# A helical minibinder against a bacterial ABM domain

The starting design is an 84-residue minibinder that lays its second helix across a helix, a loop and a strand of its target, a bacterial ABM domain-containing protein.

Target sequence: MAIAVLLEVQVKPEDVDAMKAFFKEILPDTRAYEGCLGIDVYGNMDDGANLVLYERWESRPHYEKYLAWRQETGVVEKLGSMLAGPPSIRYFDPVDA

Starting binder sequence: NKKEKEKLEKAIKELKNLEKILETKEKAFENGEISKSEMLMIIVYLAAQAKNIYSKVPKKELEKMYEELKKKLKKKSEEVKKAQ

Predicted complex (target, then binder):
């Protein structure tokens, strides 16, 4: 029912601090968005420019509606301008383990 | 001068690389390997990078390449939005 979404980004080294500040600015609205169950941001211990957002959503359609809103409001464009490569989004169902 | 020519050549190479990324991700999208949402996000990323490259080296030689890539990205965005 609930899903995990992993958004992985490779940030331009000079923009890492700006990206972290940007996430601080925008993620409260994400956490309040319909269907968001929580988001945590992780930094790769071996590459400080590599960040992963571990997101939990009620469903994939909830996340996709949220993402469309961020695209329409220019947030995705600003995020993209700080990246050193294309972002990755992967969707995961819970596995009984 | 030599420094300006080197900046232009680097910018041309960077724009060609963005086109390569677009082609690779288009194939991934067509093969079902990446989602509609992911493809749209990649297109926005590529547009932002192309705009940034052009803003740093606004030369006539680069303008044609930039406008062609910008058109490709816009067209692809429209196609992906209509998919499914």

At the centre, binder Tyr45 and Gln49 engage the target from Gly80 through the loop ending in Pro86 and Pro87. To one side, binder Glu38 and Met41 reach the target strand at Ile89, while binder Val44 and Ala48 rest on the target helix. All structures and binding effects here come from computation, not measurement.

## The strand and the proline loop

The first variant is E38N+I42F. Binder Glu38 lies against target Ser88 and Ile89, and binder Ile42 against target Pro86. With both mutations made, the binder is predicted to grip about as tightly as the starting design, which remains the current lead. Asn38 hydrogen-bonds to the target's Ile89 backbone and Phe42 stays on Pro86, but losses elsewhere, including binder Lys25 leaving Pro86, may offset any gain.

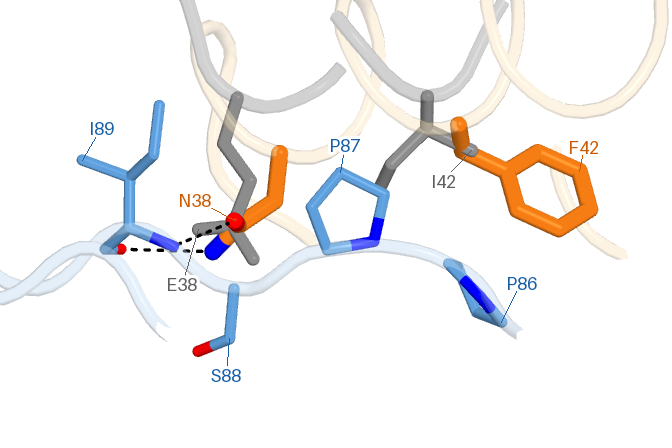
E38N+I42F beside target Pro86 to Ile89, with old side chains gray, new ones orange and target residues blue. The close-ups each come from a single predicted structure, whose polar contacts are dashed; the discussion ignores those that don't recur across predictions.

I42F+Y45T changes the same Pro86 contact along with binder Tyr45, which covers target Gly80, Leu83, Gly85, Pro86 and Pro87 and hydrogen-bonds to the Gly85 backbone. Evaluated in the model, the pair hurts binding. Phe42 moves to target Pro87, and Thr45 reaches only Gly80 and Pro87. Threonine is probably too small to stand in for the ring, though the two effects cannot be separated.

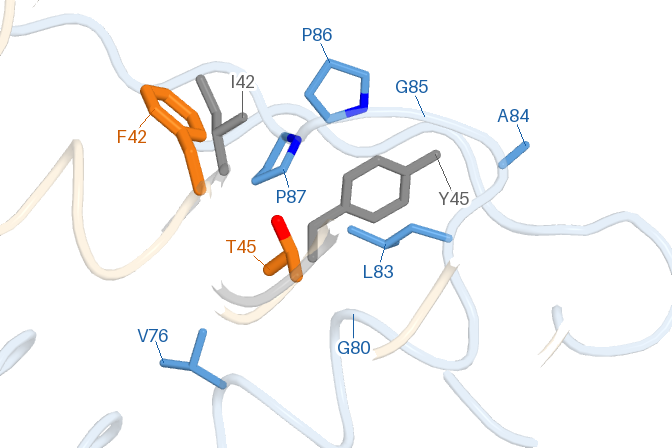
I42F+Y45T with target Gly80 and the loop from Leu83 to Pro87.

E38P+Y45W replaces the binder's glutamate on the target strand and its tyrosine on the loop. Set against the current lead, the predicted advantage goes to the lead. Pro38 touches target Ile89 and Tyr91, while Trp45 keeps the loop covered. Proline, which lacks a backbone NH and can disturb a helix, is a reasonable suspect.

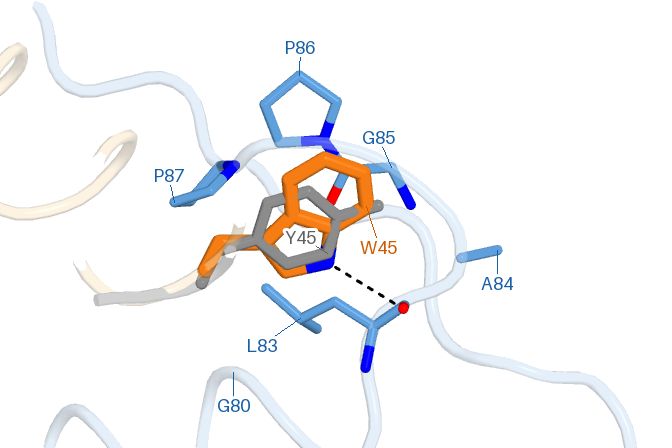
Y45W, from E38P+Y45W, against target Gly80 and Leu83 to Pro87.

S35F alters a binder loop serine that only grazes target Arg60 and Tyr91. The mutation weakens predicted binding. Phe35 merely brushes Arg60, so the ring seems to find nowhere to bury itself, although such slight contacts explain little.

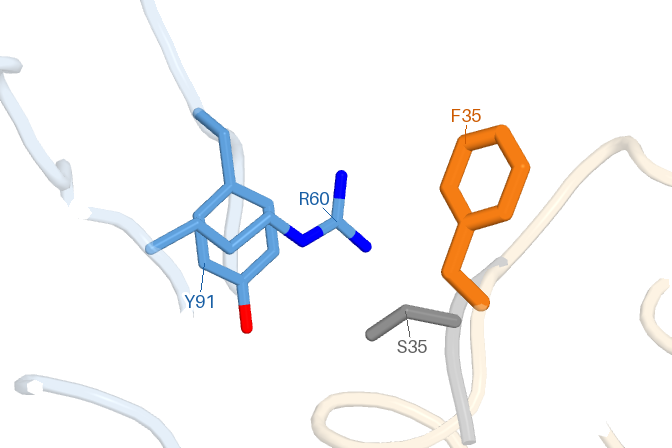
S35F near target Arg60 and Tyr91.

E38R+V44I reverses the binder's charge beside target Ser88 and Ile89 and enlarges binder Val44, which sits on target Val76 and Glu77. In this variant, modelled recognition of the target is far poorer. No reliable bound arrangement emerges, so I cannot say whether charge or bulk is responsible.

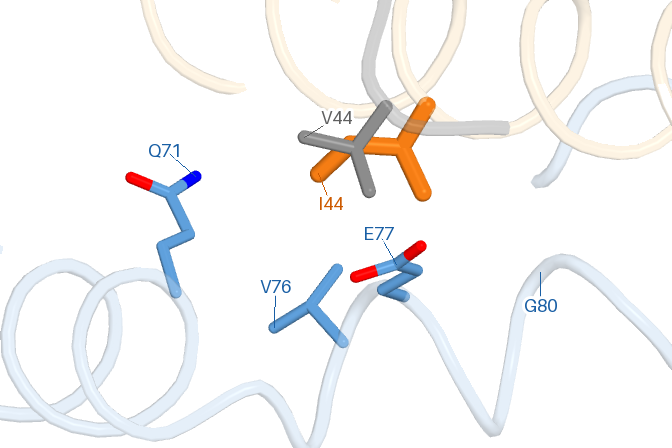
V44I, from E38R+V44I, with target Gln71, Val76, Glu77 and Gly80.

Y45W alone enlarges the binder ring that covers the target loop. This form is predicted to perform on a par with the current lead, so tyrosine stays. Trp45 adds contact with target Ala84 and a hydrogen bond to the Leu83 backbone, while binder Ala48 loses target Ser81. Either large aromatic seems to suit this surface, which points to proline as the liability in E38P+Y45W.

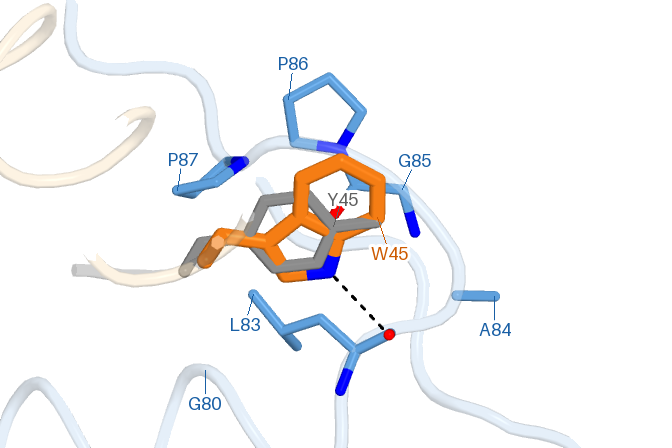
Y45W over target Gly80 and Leu83 to Pro87.

## The hydrophobic patch and target Tyr91

M41I+I42K changes binder Met41, which nestles among target Leu7, Val76, Pro87 and Ile89, and binder Ile42 on target Pro86. Once both are made, the binder is expected to hold far more loosely than the current lead. The model cannot place it with confidence. A β-branched residue may fit the patch badly, or a charge may be unwelcome against proline.

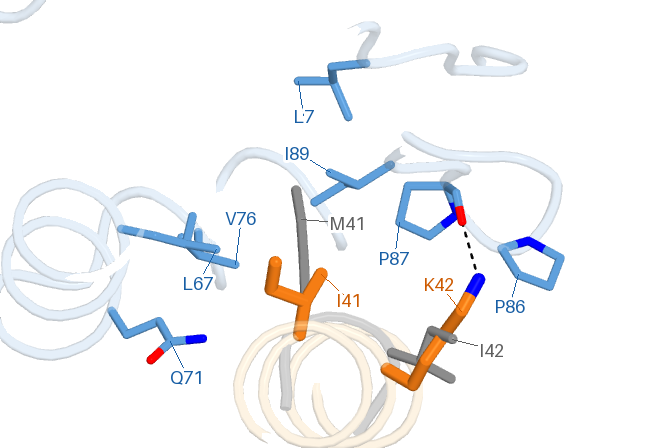
M41I+I42K among target Leu7, Val76, Pro86, Pro87 and Ile89.

S37D+I42V replaces binder Ser37, which only skims target Glu64, Leu67, Gln71 and Tyr91, and trims the isoleucine on target Pro86. By the computed assessment, the pair helps binding greatly, and it becomes the current lead. Asp37 settles against Glu64, Leu67 and Tyr91 and hydrogen-bonds to Tyr91, while Val42 keeps Pro86. The new contacts plausibly outweigh repulsion from the nearby Glu64, but valine may share the credit.

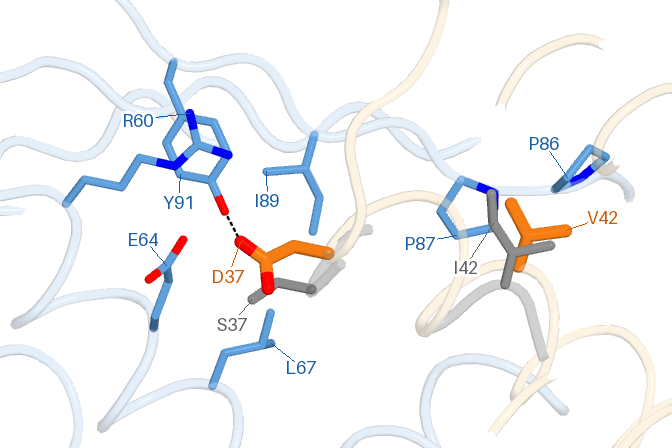
S37D+I42V with target Glu64, Leu67, Pro86 and Tyr91.

I12K+M41L changes binder Ile12, which lies in the first helix with no lasting target contact, and the methionine in the hydrophobic patch. Compared with the current lead, the variant has the advantage in predicted binding, and both mutations are carried forward. Leu41 keeps target Val76, Pro87 and Ile89 but gives up Leu7, and the binder's new Lys12 finds no steady partner. Leucine may fill the patch with less flexibility than methionine and without isoleucine's β-branch, but the contacts alone do not explain the gain.

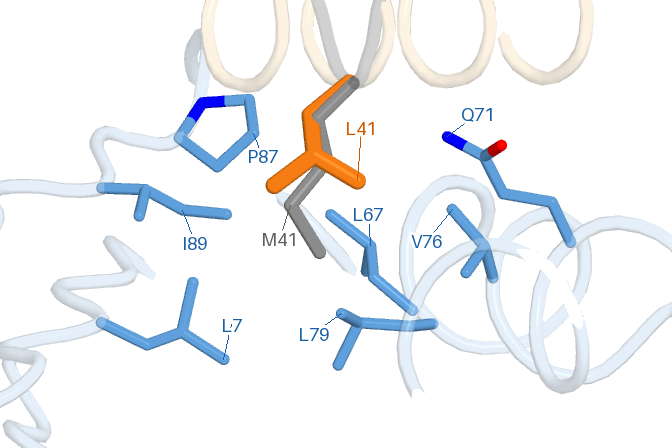
M41L, from I12K+M41L, among target Leu7, Val76, Pro87 and Ile89.

## The flanks and centre of the binding helix

N52D puts a charge on binder Asn52, which just reaches target Lys12. It leaves predicted binding essentially unchanged and is not kept. Asp52 does form a salt bridge with that lysine, but at the rim of an interface such a pair may only repay the cost of shedding water.

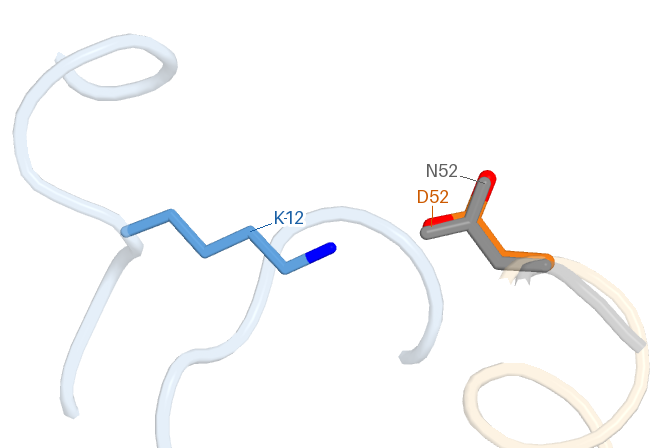
N52D facing target Lys12.

D37I+N52D repeats that mutation beside target Lys12 and replaces binder Asp37, the partner of target Glu64, Leu67 and Tyr91. Predicted recognition is far poorer in this variant, which has no dependable docked position. Since N52D alone is neutral, isoleucine is the likelier cause, perhaps because its side chain cannot hydrogen-bond to Tyr91.

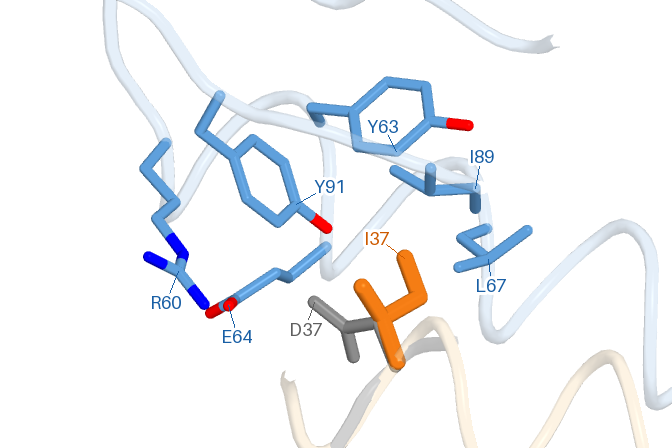
D37I laid onto the earlier design's pose, near target Arg60, Glu64, Leu67 and Tyr91.

Y45M+Q49H changes the binder's loop-covering tyrosine and its Gln49, which now hydrogen-bonds to target Lys12 and the backbone of Gly80, Ser81 and Leu83. This form is computed to perform far worse than the current lead. Its placement is uncertain, but losing both a flat ring and a well-positioned amide probably leaves the loop poorly held.

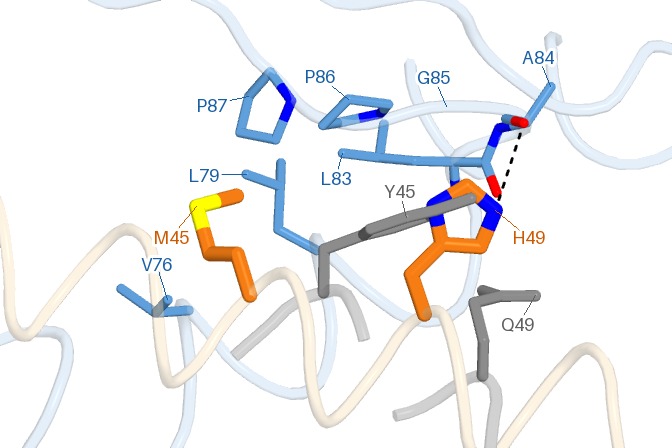
Y45M+Q49H with target Val76, Leu79 and Leu83 to Pro87.

K25L+Q49V replaces binder Lys25, which leans on target Pro86, and the same hydrogen-bonding glutamine. With these in place, the binder is predicted to grip far more loosely. There is no trustworthy complex to inspect. Valine's side chain cannot make the amide's hydrogen bonds, a likely cost, though Leu25 may contribute.

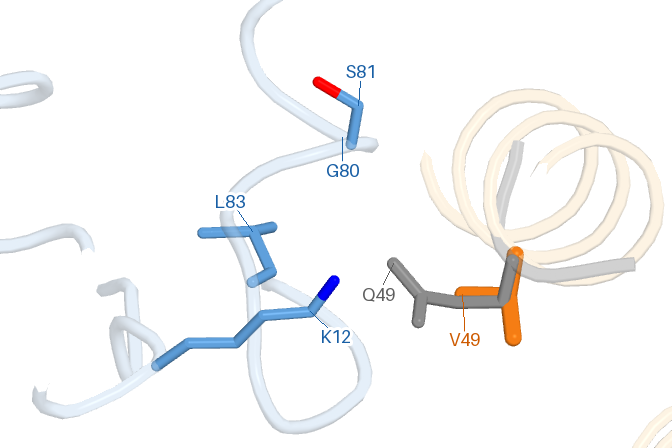
Q49V, from K25L+Q49V, near target Lys12, Gly80, Ser81 and Leu83.

L40F+Y45N enlarges binder Leu40, in glancing contact with target Gln71, and shrinks the tyrosine on the target loop. In the calculation, this combination hurts binding badly. Phe40 rests on Gln71, and Asn45 hydrogen-bonds to the target backbone at Gly80, Leu83 and Gly85 but covers less surface. Binder Asp37 also loses packing against target Glu64 and Tyr91. Extra hydrogen bonds apparently do not make up for the lost packing.

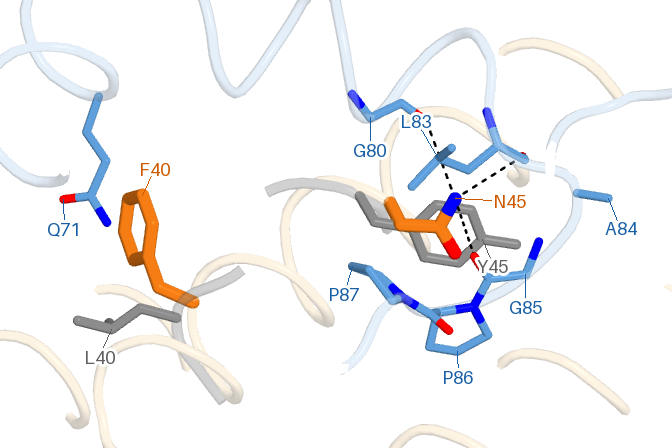
L40F+Y45N with target Gln71, Gly80 and Leu83 to Pro87.

N52Q adds a methylene to binder Asn52, at the fringe of target Lys12. Against the current lead, the modelled advantage lies with the variant, which takes over as lead. Gln52 hydrogen-bonds to target Lys12 and the Ser81 backbone and also lies against Ser81. The extra reach probably lets it engage both residues, where aspartate engages only the lysine.

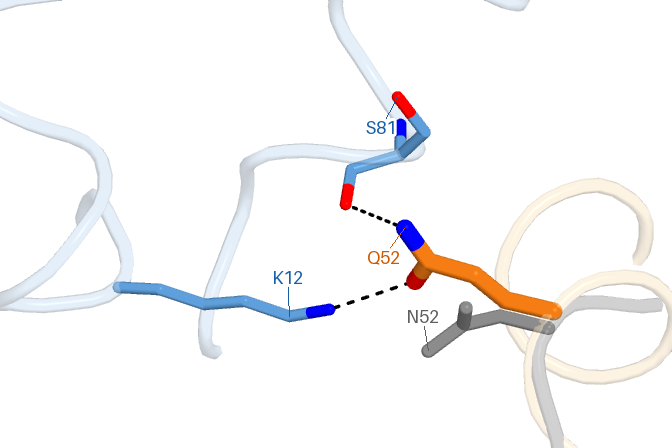
N52Q with target Lys12 and Ser81.

Q49I+Q52I replaces both binder glutamines, which between them hydrogen-bond to target Lys12 and the backbone of Gly80, Ser81 and Leu83. The pair sharply weakens predicted binding, and no convincing complex forms in the model. Isoleucines would presumably leave those polar groups without partners.

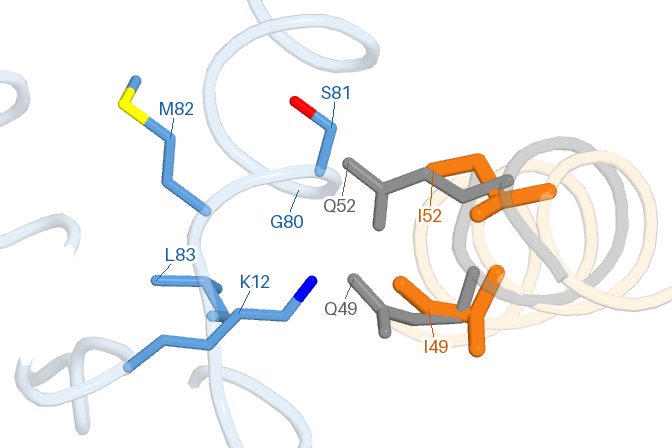
Q49I+Q52I near target Lys12 and Gly80 to Leu83.

## Target Pro86 and the surrounding surface

V42F puts a ring in place of the binder valine on target Pro86. Computed recognition of the target is far poorer here. Phe42 still touches Pro86, but binder Glu38 loses a hydrogen bond to the target's Ile89 backbone, binder Tyr45 leaves target Gly80, and binder Gln49 releases target Lys12. The bulk may disturb how the helix sits. Phenylalanine is tolerated in E38N+I42F on the starting design, so its cost seems to depend on the surrounding sequence.

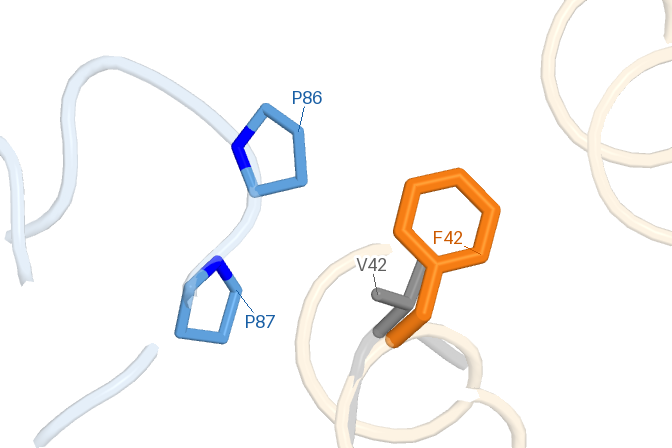
V42F beside target Pro86 and Pro87.

D37F+A48L enlarges binder Asp37, against target Glu64, Leu67 and Tyr91, and binder Ala48, on target Ser81. This form is expected to perform worse than the current lead. The binder shifts, with Phe37 now meeting target Leu67, Arg70, Gln71, Val75 and Val76, while Leu48 stays on Ser81. The new packing probably fails to repay the lost hydrogen bonds to target Tyr91 and the Ile89 backbone.

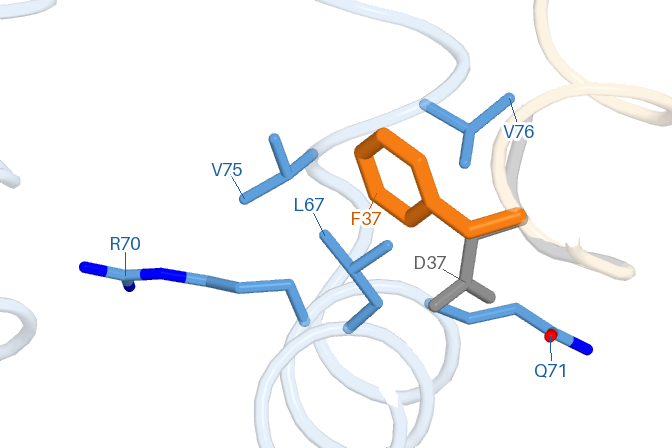
D37F with target Leu67, Arg70, Gln71, Val75 and Val76, the old binder laid onto the new pose.

E38S+Y45S shortens binder Glu38, on target Ser88 and Ile89, and the tyrosine spanning the loop. Once both become serine, the predicted grip is far looser than the current lead's. Ser38 keeps the Ile89 backbone bond, but Ser45 touches only target Pro87, and binder Leu41 and Gln49 lose contacts too. This fits a need for a large ring at 45, although the mutations are not separated.

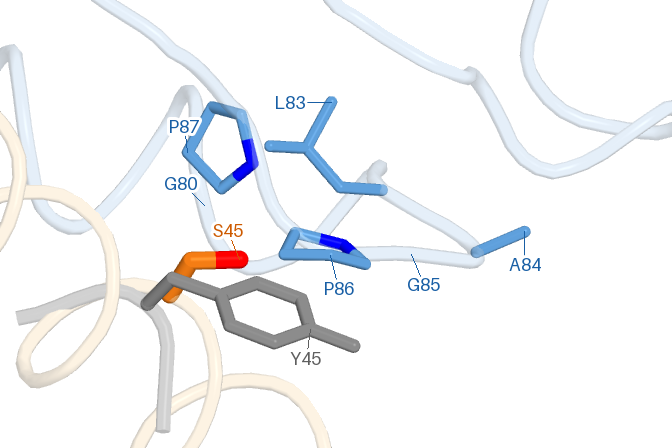
Y45S, from E38S+Y45S, with target Gly80 and Leu83 to Pro87.

## The whole interface

The best design carries I12K+S37D+M41L+I42V+N52Q. It is predicted to bind far better than the start, through a confidently modelled interface.

Final binder sequence: NKKEKEKLEKAKKELKNLEKILETKEKAFENGEISKDEMLLVIVYLAAQAKQIYSKVPKKELEKMYEELKKKLKKKSEEVKKAQ

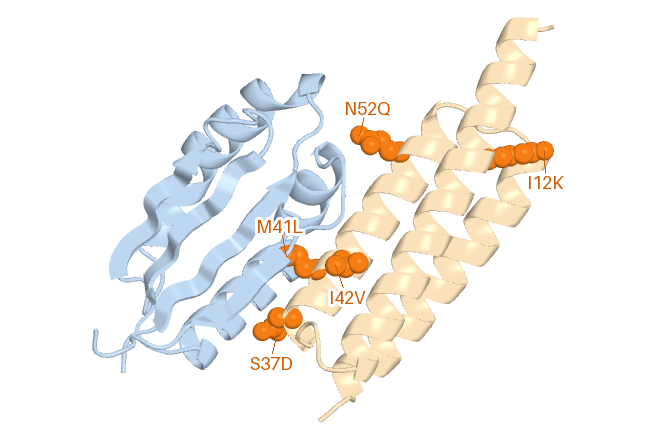
The final complex, with the target pale blue, the binder pale orange and side chains that differ from the start as orange spheres.

The predictions favor a helix with a snug nonpolar centre and hydrogen bonds on both flanks. Binder position 45 wants a large aromatic, tyrosine or tryptophan, over the target's proline loop. Beside it, the best design uses leucine at 41 against target Val76, Pro87 and Ile89, valine at 42 on target Pro86, and compact residues at 44 and 48 on the target helix.

On one flank, the favored arrangement has binder Asp37 bonding to target Tyr91 and binder Glu38 holding the strand. On the other, it has glutamines at 49 and 52, long enough to reach both target Lys12 and the backbone around Ser81. Binder Ile21 and Lys25 add cover on target Pro86, and binder Lys51 forms a salt bridge with target Glu77.

The predictions discourage losing the ring at 45, hydrophobic replacements for Asp37 or the glutamines, proline or arginine at 38, lysine at 42, and phenylalanine at 35 or, in the final sequence, at 42. Only the warnings about phenylalanine at 35 and 42 rest on single mutations, while the others are inferred from pairs.